# Fitting a nanobody to the helical face of VapC

The target, ribonuclease VapC from Thermaceae, presents a chemically mixed site. Its helices set glutamates and arginines beside leucines and alanines, while nearby loops contribute proline, histidine and phenylalanine rings. A binder has to cover the nonpolar patches without leaving the neighbouring charges short of water or partners. Here the binder is a 125-residue nanobody, numbered sequentially rather than by an antibody convention.

Target sequence: MIPPFLDTSALVKRYDPHEPGGSEVRALLEGAKAVLVSSLAIVEAVSAFRIKERQGVFTPEEVHLAVEALEAHAALQYRSVPPRPPVLREAKRLLLRHKLRAYDALHLATALVVARVGGLHPQELPFWTADEEQAKAAEAEGLAVRRV

Starting nanobody: EVQLLESGGGEVQPGGSLRLSCAASGFTFSLSALSWYRQAPGKQREWVSTIFVGGSTKYAESVKGRFTISRDNAKNTLYLQMSSLRAEDTAVYYCAKGEGFAATRYKNEKYYGYWGQGTLVTVKP

A model of the two together, with the target as the first chain:
Amino acid sequence: MIPPFLDTSALVKRYDPHEPGGSEVRALLEGAKAVLVSSLAIVEAVSAFRIKERQGVFTPEEVHLAVEALEAHAALQYRSVPPRPPVLREAKRLLLRHKLRAYDALHLATALVVARVGGLHPQELPFWTADEEQAKAAEAEGLAVRRV
Amino acid sequence: EVQLLESGGGEVQPGGSLRLSCAASGFTFSLSALSWYRQAPGKQREWVSTIFVGGSTKYAESVKGRFTISRDNAKNTLYLQMSSLRAEDTAVYYCAKGEGFAATRYKNEKYYGYWGQGTLVTVKP
């Protein structure tokens, strides 16, 4: 089975049981041997946990435990892909075509480059996102989009 | 389907020791945070201990220093080593799997979607 790709907006739902749409993400991740992420997603997830702390959703202890879980999952299940030059070139192309923030374009570019290098048609690669602009761009690029 | 099957309960004298096991299936054991809960007769179920994916452990104050949670990922088995047992430790002990692998809110049972049937521990007066 082809590993799904998750951007940060989908990935973070694993770590907060109150996140809307999180049950689909958690079910996916319980069944998956591996998932694909940009290496940037790890950094962004830590930032998201700290935002939840400032909002009073997480305590400082909860942030620590979420980071510990994130790092353990990254070591055991996440296949992190760094933004090497082919990803950077693809992200620039995407930004010229779609209404995306730079980090969103990097995630989408990573998924497209991974599919290309792996010899996959883009529609064979599931792309999970909670961001509607990201979802629209990913559909336009031909990925098999799953909105959460 | 997720299954959790506790074993190892029984009768023990005060000060004694017992090891509980929880055999798990239907999910990727090594990627899950897991907990022990207990329910004494006539009382609400209470959190005992959690082991997180990264290896951290947390314990209820009433059991800290006496109980040790551990797991064996090769055998898909969660353990609770209990020592220095007291009459107030008498309860049905349950293992539980957290929904969504959330490390946060680990003491609140509503965030655990999967539970075993329980195993009875009786510490004689």
């Amino acid at each position: 089975m082809i590993p799904p790709f998750l951007d940060t907006s989908a990935l973070v739902k694993r770590y907060d049981p109150h996140e809307p749409g999180g049950s689909e993400v958690r079910a996916l991740l319980e069944g998956a041997k591996a998932v694909l992420v940009s290496s940037l997603a790890i950094v962004e997830a830590v930032s998201a946990f700290r935002i939840k702390e400032r909002q009073g959703v997480f305590t400082p202890e909860e942030v620590h435990l979420a980071v510990e879980a994130l790092e353990a999952h990254a070591a055991l299940q996440y296949r992190s892909v760094p933004p090497r030059p082919p990803v950077l070139r693809e992200a620039k192309r995407l930004l010229l075509r779609h209404k995306l923030r730079a980090y969103d374009a990097l995630h989408l570019a990573t998924a497209l480059v991974v599919a290309r290098v792996g010899g996959l048609h883009p529609q064979e690669l599931p792309f999970w996102t909670a961001d509607e602009e990201q979802a629209k761009a990913a559909e336009a690029e031909g990925l098999a989009v799953r909105r959460v | 389907e997720v299954q959790l099957l506790e074993s190892g309960g029984g009768e023990v004298q005060p000060g004694g020791s017992l090891r509980l096991s929880c055999a798990a299936s239907g999910f990727t054991f090594s990627l899950s945070a897991l907990s022990w809960y207990r329910q004494a007769p006539g009382k609400q179920r209470e959190w005992v201990s959690t082991i997180f994916v990264g290896g951290s452990t947390k314990y209820a104050e009433s059991v800290k220093g006496r109980f040790t949670i551990s797991r064996d990922n090769a055998k898909n088995t969660l353990y609770l080593q209990m020592s220095s047992l007291r009459a107030e430790d008498t309860a049905v002990y349950y293992c539980a799997k957290g929904e969504g692998f959330a490390a946060t809110r680990y003491k609140n049972e509503k965030y655990y979607g999967y539970w075993g049937q329980g195993t009875l521990v009786t510490v004689k007066p």

Every structure and effect described here is computed, and none has experimental confirmation. Each step makes substitutions in the reference, the best design up to that point, and is judged against it.

## 1. V53A+F101V

The binder's Val53, in CDR2, rests on target Ala72, while its Phe101, in CDR3, only grazes target Arg14 and Arg26. In sum, the predicted change is neutral, and the reference stands.

Ala53 hardly reaches Ala72, but Val101 settles against target Pro17 and Arg26. Binder Arg105 also picks up Pro17, while binder Tyr111 releases target His18. Gains and losses may simply cancel.

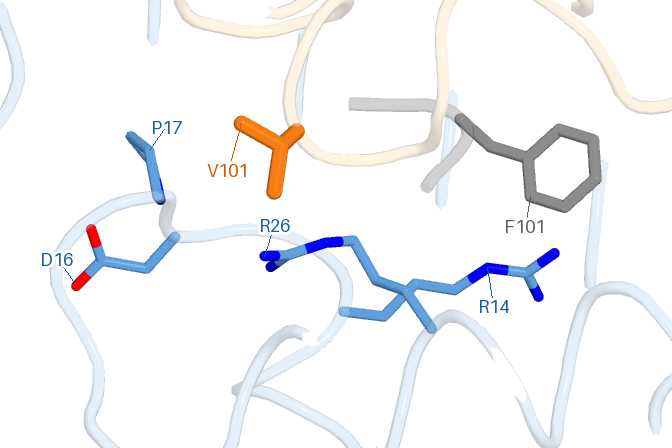
F101V near target Arg14, Asp16, Pro17 and Arg26, with the old binder laid onto the new pose, the old side chain gray, the new one orange and target residues blue. These views use one predicted model apiece and draw its polar contacts as dashes; the description keeps to bonds found in a majority of the models.

## 2. F52N

Phe52 in CDR2 lies against target Leu65. With F52N, the predicted affinity rises, and this variant becomes the reference.

Asn52 keeps that packing and adds hydrogen bonds to the Leu65 backbone and target Glu68. Binder Lys58 also closes onto target Glu61 and Leu65. A compact side chain probably fits this boundary between leucine and glutamate better than a bulky ring.

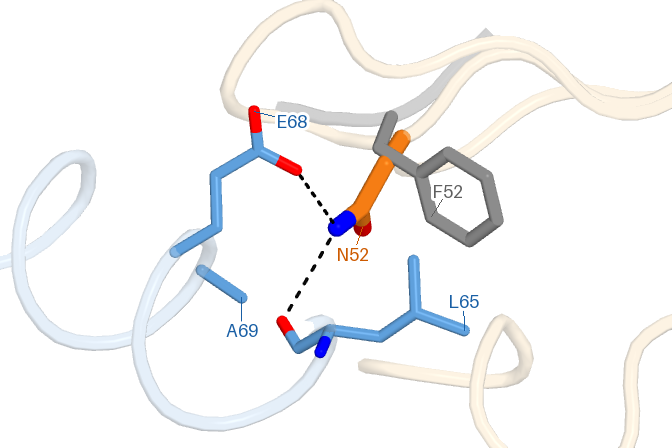
F52N beside target Leu65, Glu68 and Ala69.

## 3. S56D

Ser56 in CDR2 hydrogen-bonds to target Glu68 through both backbone and side chain. The predicted consequence of S56D is far worse binding, so it is dropped.

The variant cannot be placed reliably on the target. The likely trouble is that a hydroxyl donor becomes a carboxylate facing another carboxylate.

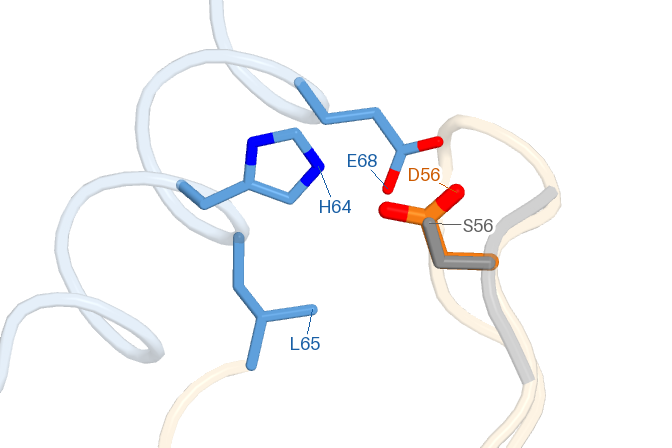
S56D laid onto the earlier design's pose, near target His64, Leu65 and Glu68.

## 4. L31I+V53T

Leu31 in CDR1 nestles against target His73, Leu76 and Gln77, with a backbone hydrogen bond to His73. Binder Val53 touches target Ala72 and His73. The variant's computed affinity appears far lower than that of the reference, which is retained.

No dependable pose emerges. Isoleucine branches closer to the backbone and threonine brings a hydroxyl to a packing contact; either could spoil the fit, and their effects cannot be separated.

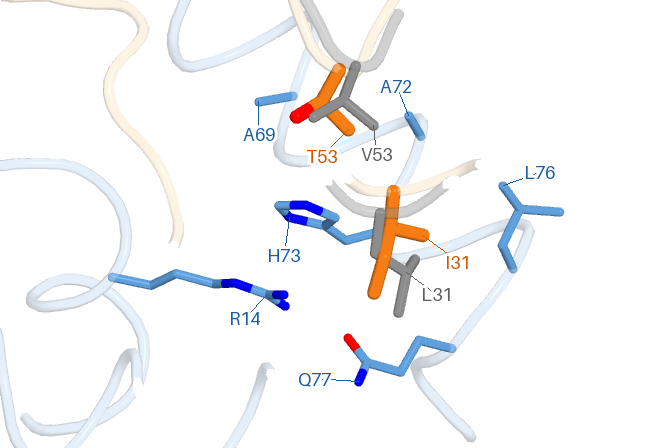
L31I+V53T with target Arg14, Ala69, Ala72, His73, Leu76 and Gln77.

## 5. V53A+S56D

This pair alters binder Val53, over target Ala72 and His73, and binder Ser56, the partner of target Glu68. The prediction marks it as strongly affinity-reducing, and neither substitution is kept.

The binding geometry is again uncertain. S56D alone suffices for a large loss, so this says little about alanine at position 53.

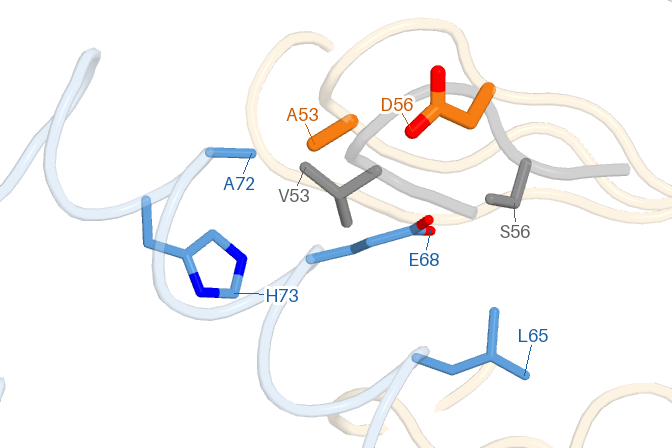
V53A+S56D with target Leu65, Glu68, Ala72 and His73.

## 6. V53E

Binder Val53, against target Ala72 and His73, now changes alone. With V53E installed, the nanobody is expected to be an inferior binder, so valine stays.

Glu53 packs against His73 and hydrogen-bonds to it, but leaves Ala72. Binder Asn52 loses its bond to the target Leu65 backbone, and binder Ser56 its backbone bond to target Glu68, while CDR3 contacts reshuffle. The longer, charged side chain seems to unseat its CDR2 neighbours.

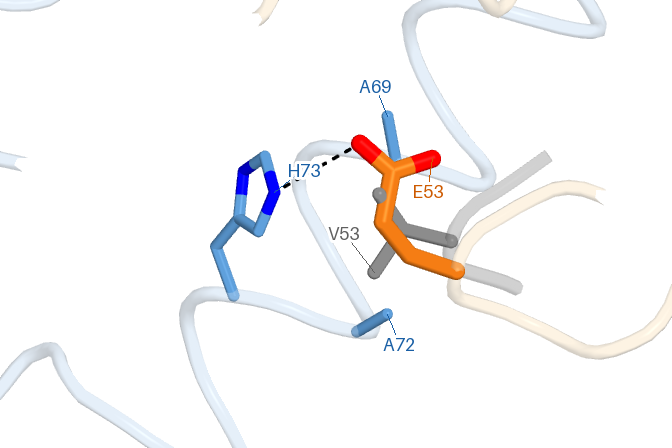
V53E beside target Ala69, Ala72 and His73.

## 7. G100W+T104S

In CDR3, Gly100 brushes target Arg26 and Glu30, and Thr104 sits against target Phe58, Glu62 and Ala66. The pair amounts to a large predicted setback and is discarded.

Trp100 hydrogen-bonds to the target Arg14 backbone and spreads across Arg14, Tyr15, Ala66, Ala69 and His73. Ser104, however, keeps only glancing contacts, and binder Lys58, Arg105 and Tyr111 lose packing. The indole may displace the loop, or the threonine methyl may be missed.

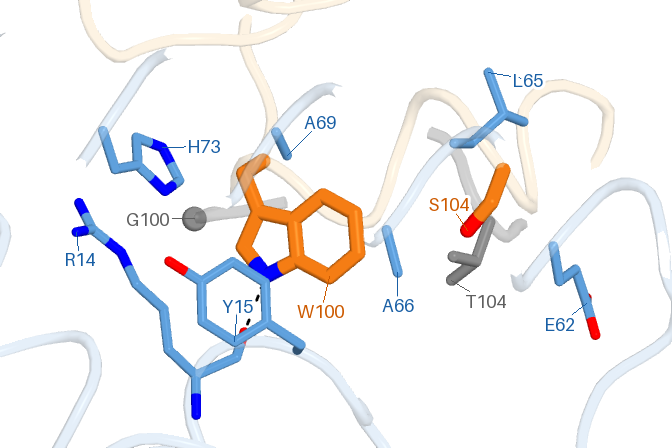
G100W+T104S, with the old binder laid onto the new pose, among target Arg14, Tyr15, Glu62, Leu65, Ala66, Ala69 and His73.

## 8. N52F+E99F

Binder Asn52 bonds to target Leu65 and Glu68, and Glu99 in CDR3 forms a salt bridge with target Arg26. With phenylalanine at both positions, modelled affinity falls, and the reference is unchanged.

Phe52 retains only packing on Leu65, and Phe99 only the backbone bond to Arg26. Undoing step 2 plausibly explains the decline, though the missing salt bridge may contribute.

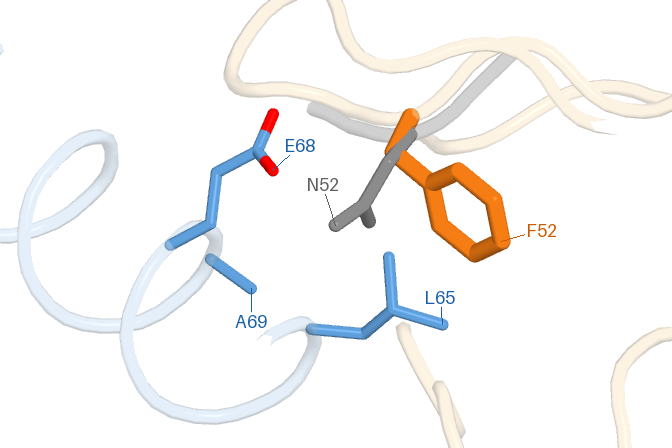
N52F beside target Leu65, Glu68 and Ala69.

## 9. S32Y+R105G

Ser32 in CDR1 scarcely meets target Glu30. Arg105 in CDR3 forms salt bridges with target Asp16 and Glu62, lies against Pro17 and His18, and hydrogen-bonds to the latter. The computed consequence is improved binding, and both substitutions enter the reference.

Tyr32 leans on Glu30, while Gly105 has no consistent contact. The tyrosine packing may be responsible, or glycine may let CDR3 relax. Exposed salt bridges often yield little once desolvation is paid for, which could make the arginine dispensable.

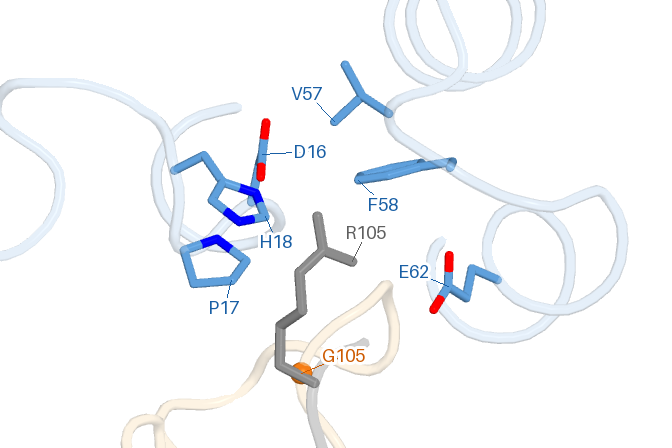
R105G with target Asp16, Pro17, His18, Val57, Phe58 and Glu62.

## 10. Y106R

Tyr106 in CDR3 hydrogen-bonds to target Glu61 and covers Leu65. The variant's predicted affinity comes out lower than the reference's, so tyrosine remains.

Arg106 finds no lasting partner despite the nearby glutamates, and binder Thr104 slips off target Phe58 and Glu62. Positive charge apparently cannot replace a ring and hydroxyl that serve the leucine and the glutamate together.

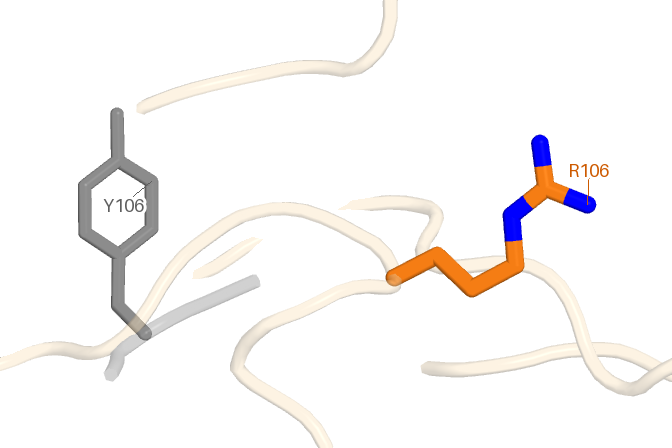
Y106R, with the old binder laid onto the new pose and no target residue near enough to draw.

## 11. F101N+T104V

Binder Phe101 skims target Arg14 and Pro17, while binder Thr104 contacts target Phe58 and Glu62. The pair is predicted to be affinity-enhancing and is carried forward.

Asn101 tucks against target Ala69, and Val104 adds Pro17 to the threonine's contacts. Valine has nearly the same shape with a methyl replacing the hydroxyl, which should suit the proline and phenylalanine rings. Neither substitution can be credited alone.

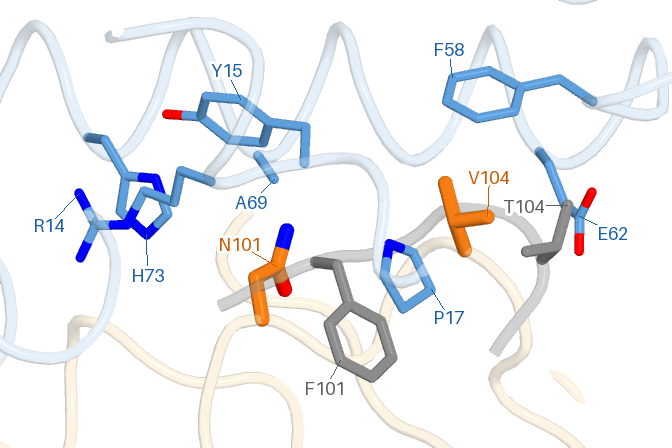
F101N+T104V among target Arg14, Tyr15, Pro17, Phe58, Glu62, Ala69 and His73.

## 12. G100Y+Y106I

Binder Gly100 just reaches target Arg26, and binder Tyr106 engages target Glu61 and Leu65. With both replaced, the nanobody is modelled as a poorer binder, and the pair is set aside.

Tyr100 gains packing on target Pro17 and Arg26, but Ile106 loses Glu61 and only brushes Leu65. Losing Tyr106 is a likely cause, given step 10, although bulk at position 100 may also hurt.

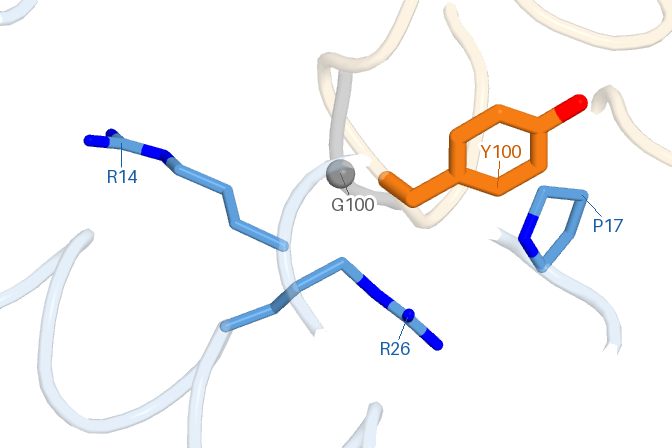
G100Y near target Arg14, Pro17 and Arg26.

## 13. G54S

Gly54 in CDR2 sits at the edge of contact with target Glu68 and Ala72. On balance, the prediction is a setback, so glycine is kept.

Ser54 packs against Glu68 and hydrogen-bonds to it, and binder Thr28 gains bonds to target Glu30. Yet binder Ser56 loses its backbone bond to Glu68, as in step 6, and binder Asn52 its packing on target Leu65. Serine may compete for the carboxylate or strain a turn that prefers glycine.

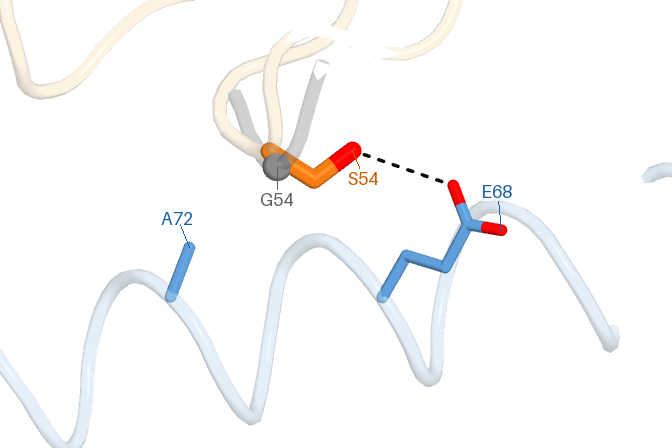
G54S beside target Glu68 and Ala72.

## 14. N52I

Binder Asn52 rests on target Leu65 and hydrogen-bonds to its backbone and to Glu68. With N52I, predicted affinity stays about level, and the reference keeps asparagine.

Ile52 touches both residues only lightly. The backbone of binder Gly55 gains a bond to Glu68, perhaps compensating, while binder Val53 and Lys58 shed some packing. Asparagine's hydrogen bonds thus look optional, and step 2 may owe more to removing the ring.

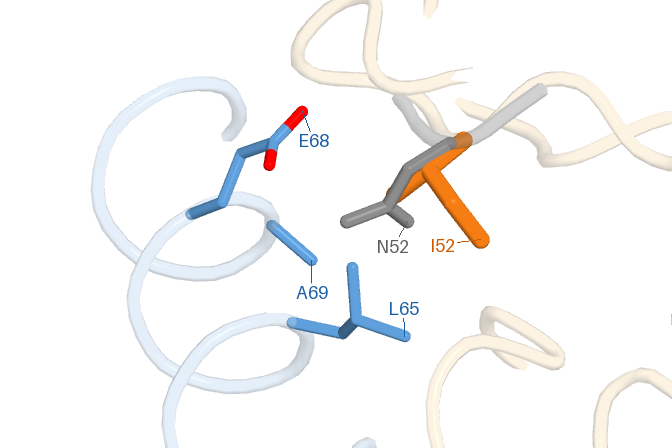
N52I beside target Leu65, Glu68 and Ala69.

## 15. A102F+V104L

In CDR3, Ala102 has no regular target partner, while Val104 fits against target Pro17, Phe58 and Glu62. Here computed binding worsens, and neither substitution is adopted.

Phe102 likewise finds no partner. Leu104 trades Glu62 for target His18, and binder Ala103 meets target Ala66. These contacts do not clearly explain the loss; the added bulk may distort the loop.

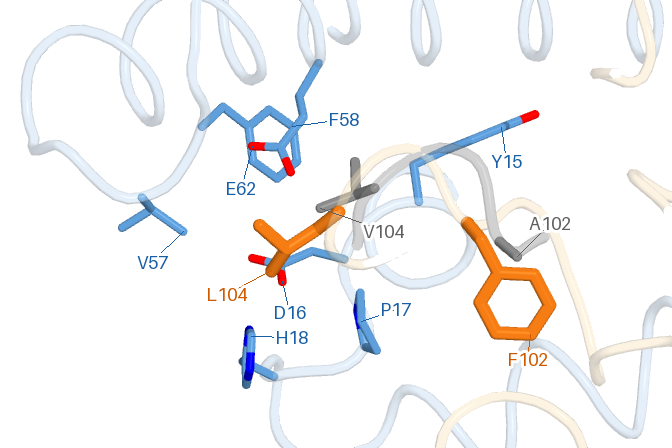
A102F+V104L among target Tyr15, Asp16, Pro17, His18, Val57, Phe58 and Glu62.

## 16. V53A+Y106V

Binder Val53 spans target Ala69, Ala72 and His73, and binder Tyr106 holds target Glu61 and Leu65. Against the reference, the variant's expected affinity is far lower, and it is dropped.

Ala53 reaches only Ala69, and Val106 makes no persistent contact. Since V53A is tolerated in step 1, albeit in another background, suspicion falls mainly on the missing tyrosine, though both losses may add up.

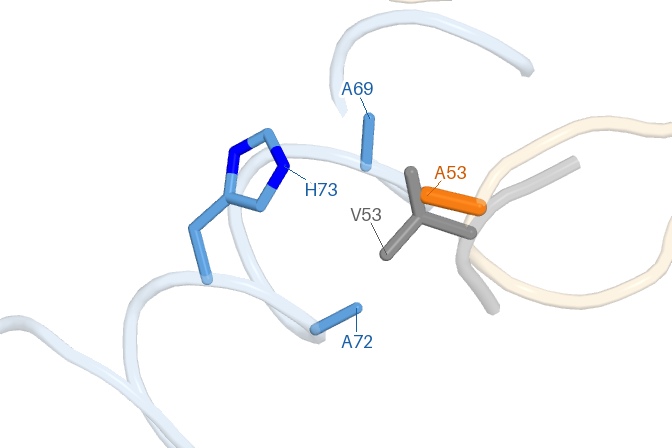
V53A beside target Ala69, Ala72 and His73.

## What this target wants from a binder

The best design is the reference from step 11, carrying S32Y+F52N+F101N+T104V+R105G. It is predicted to bind far better than the start, with a confidently modelled interface.

Final nanobody: EVQLLESGGGEVQPGGSLRLSCAASGFTFSLYALSWYRQAPGKQREWVSTINVGGSTKYAESVKGRFTISRDNAKNTLYLQMSSLRAEDTAVYYCAKGEGNAAVGYKNEKYYGYWGQGTLVTVKP

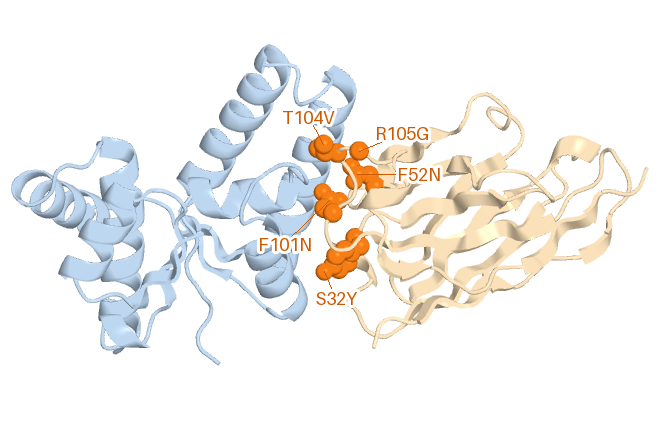
The whole final complex, with the target pale blue, the binder pale orange and side chains that differ from the start as orange spheres.

The predictions favor a compact CDR2 on the binder: Ser56 hydrogen-bonding to target Glu68, glycine at 54, nonpolar Val53 over target Ala69, Ala72 and His73, and asparagine or isoleucine rather than phenylalanine at 52. In CDR3 they favor Tyr106 across target Glu61 and Leu65, and Val104 against target Pro17 and Phe58, in combination with binder Asn101.

Binder Tyr32 and Gly105 are also favored as a pair; in the final model the tyrosine covers target Glu30 and the glycine backbone bonds to target Glu62. Binder Leu31 packs against target His73, Leu76 and Gln77. The binder's Lys58 and Lys97 pair with target Glu61 and Glu30, respectively, though neither lysine is tested.

The predictions disfavor acidic side chains at binder positions 53 and 56, and every tested replacement of Tyr106. Added bulk at 100, 102 or 104 is also suspect, although it is only seen in paired substitutions. On this surface, new contacts tend not to pay when they dislodge those around target Glu61, Leu65 and Glu68.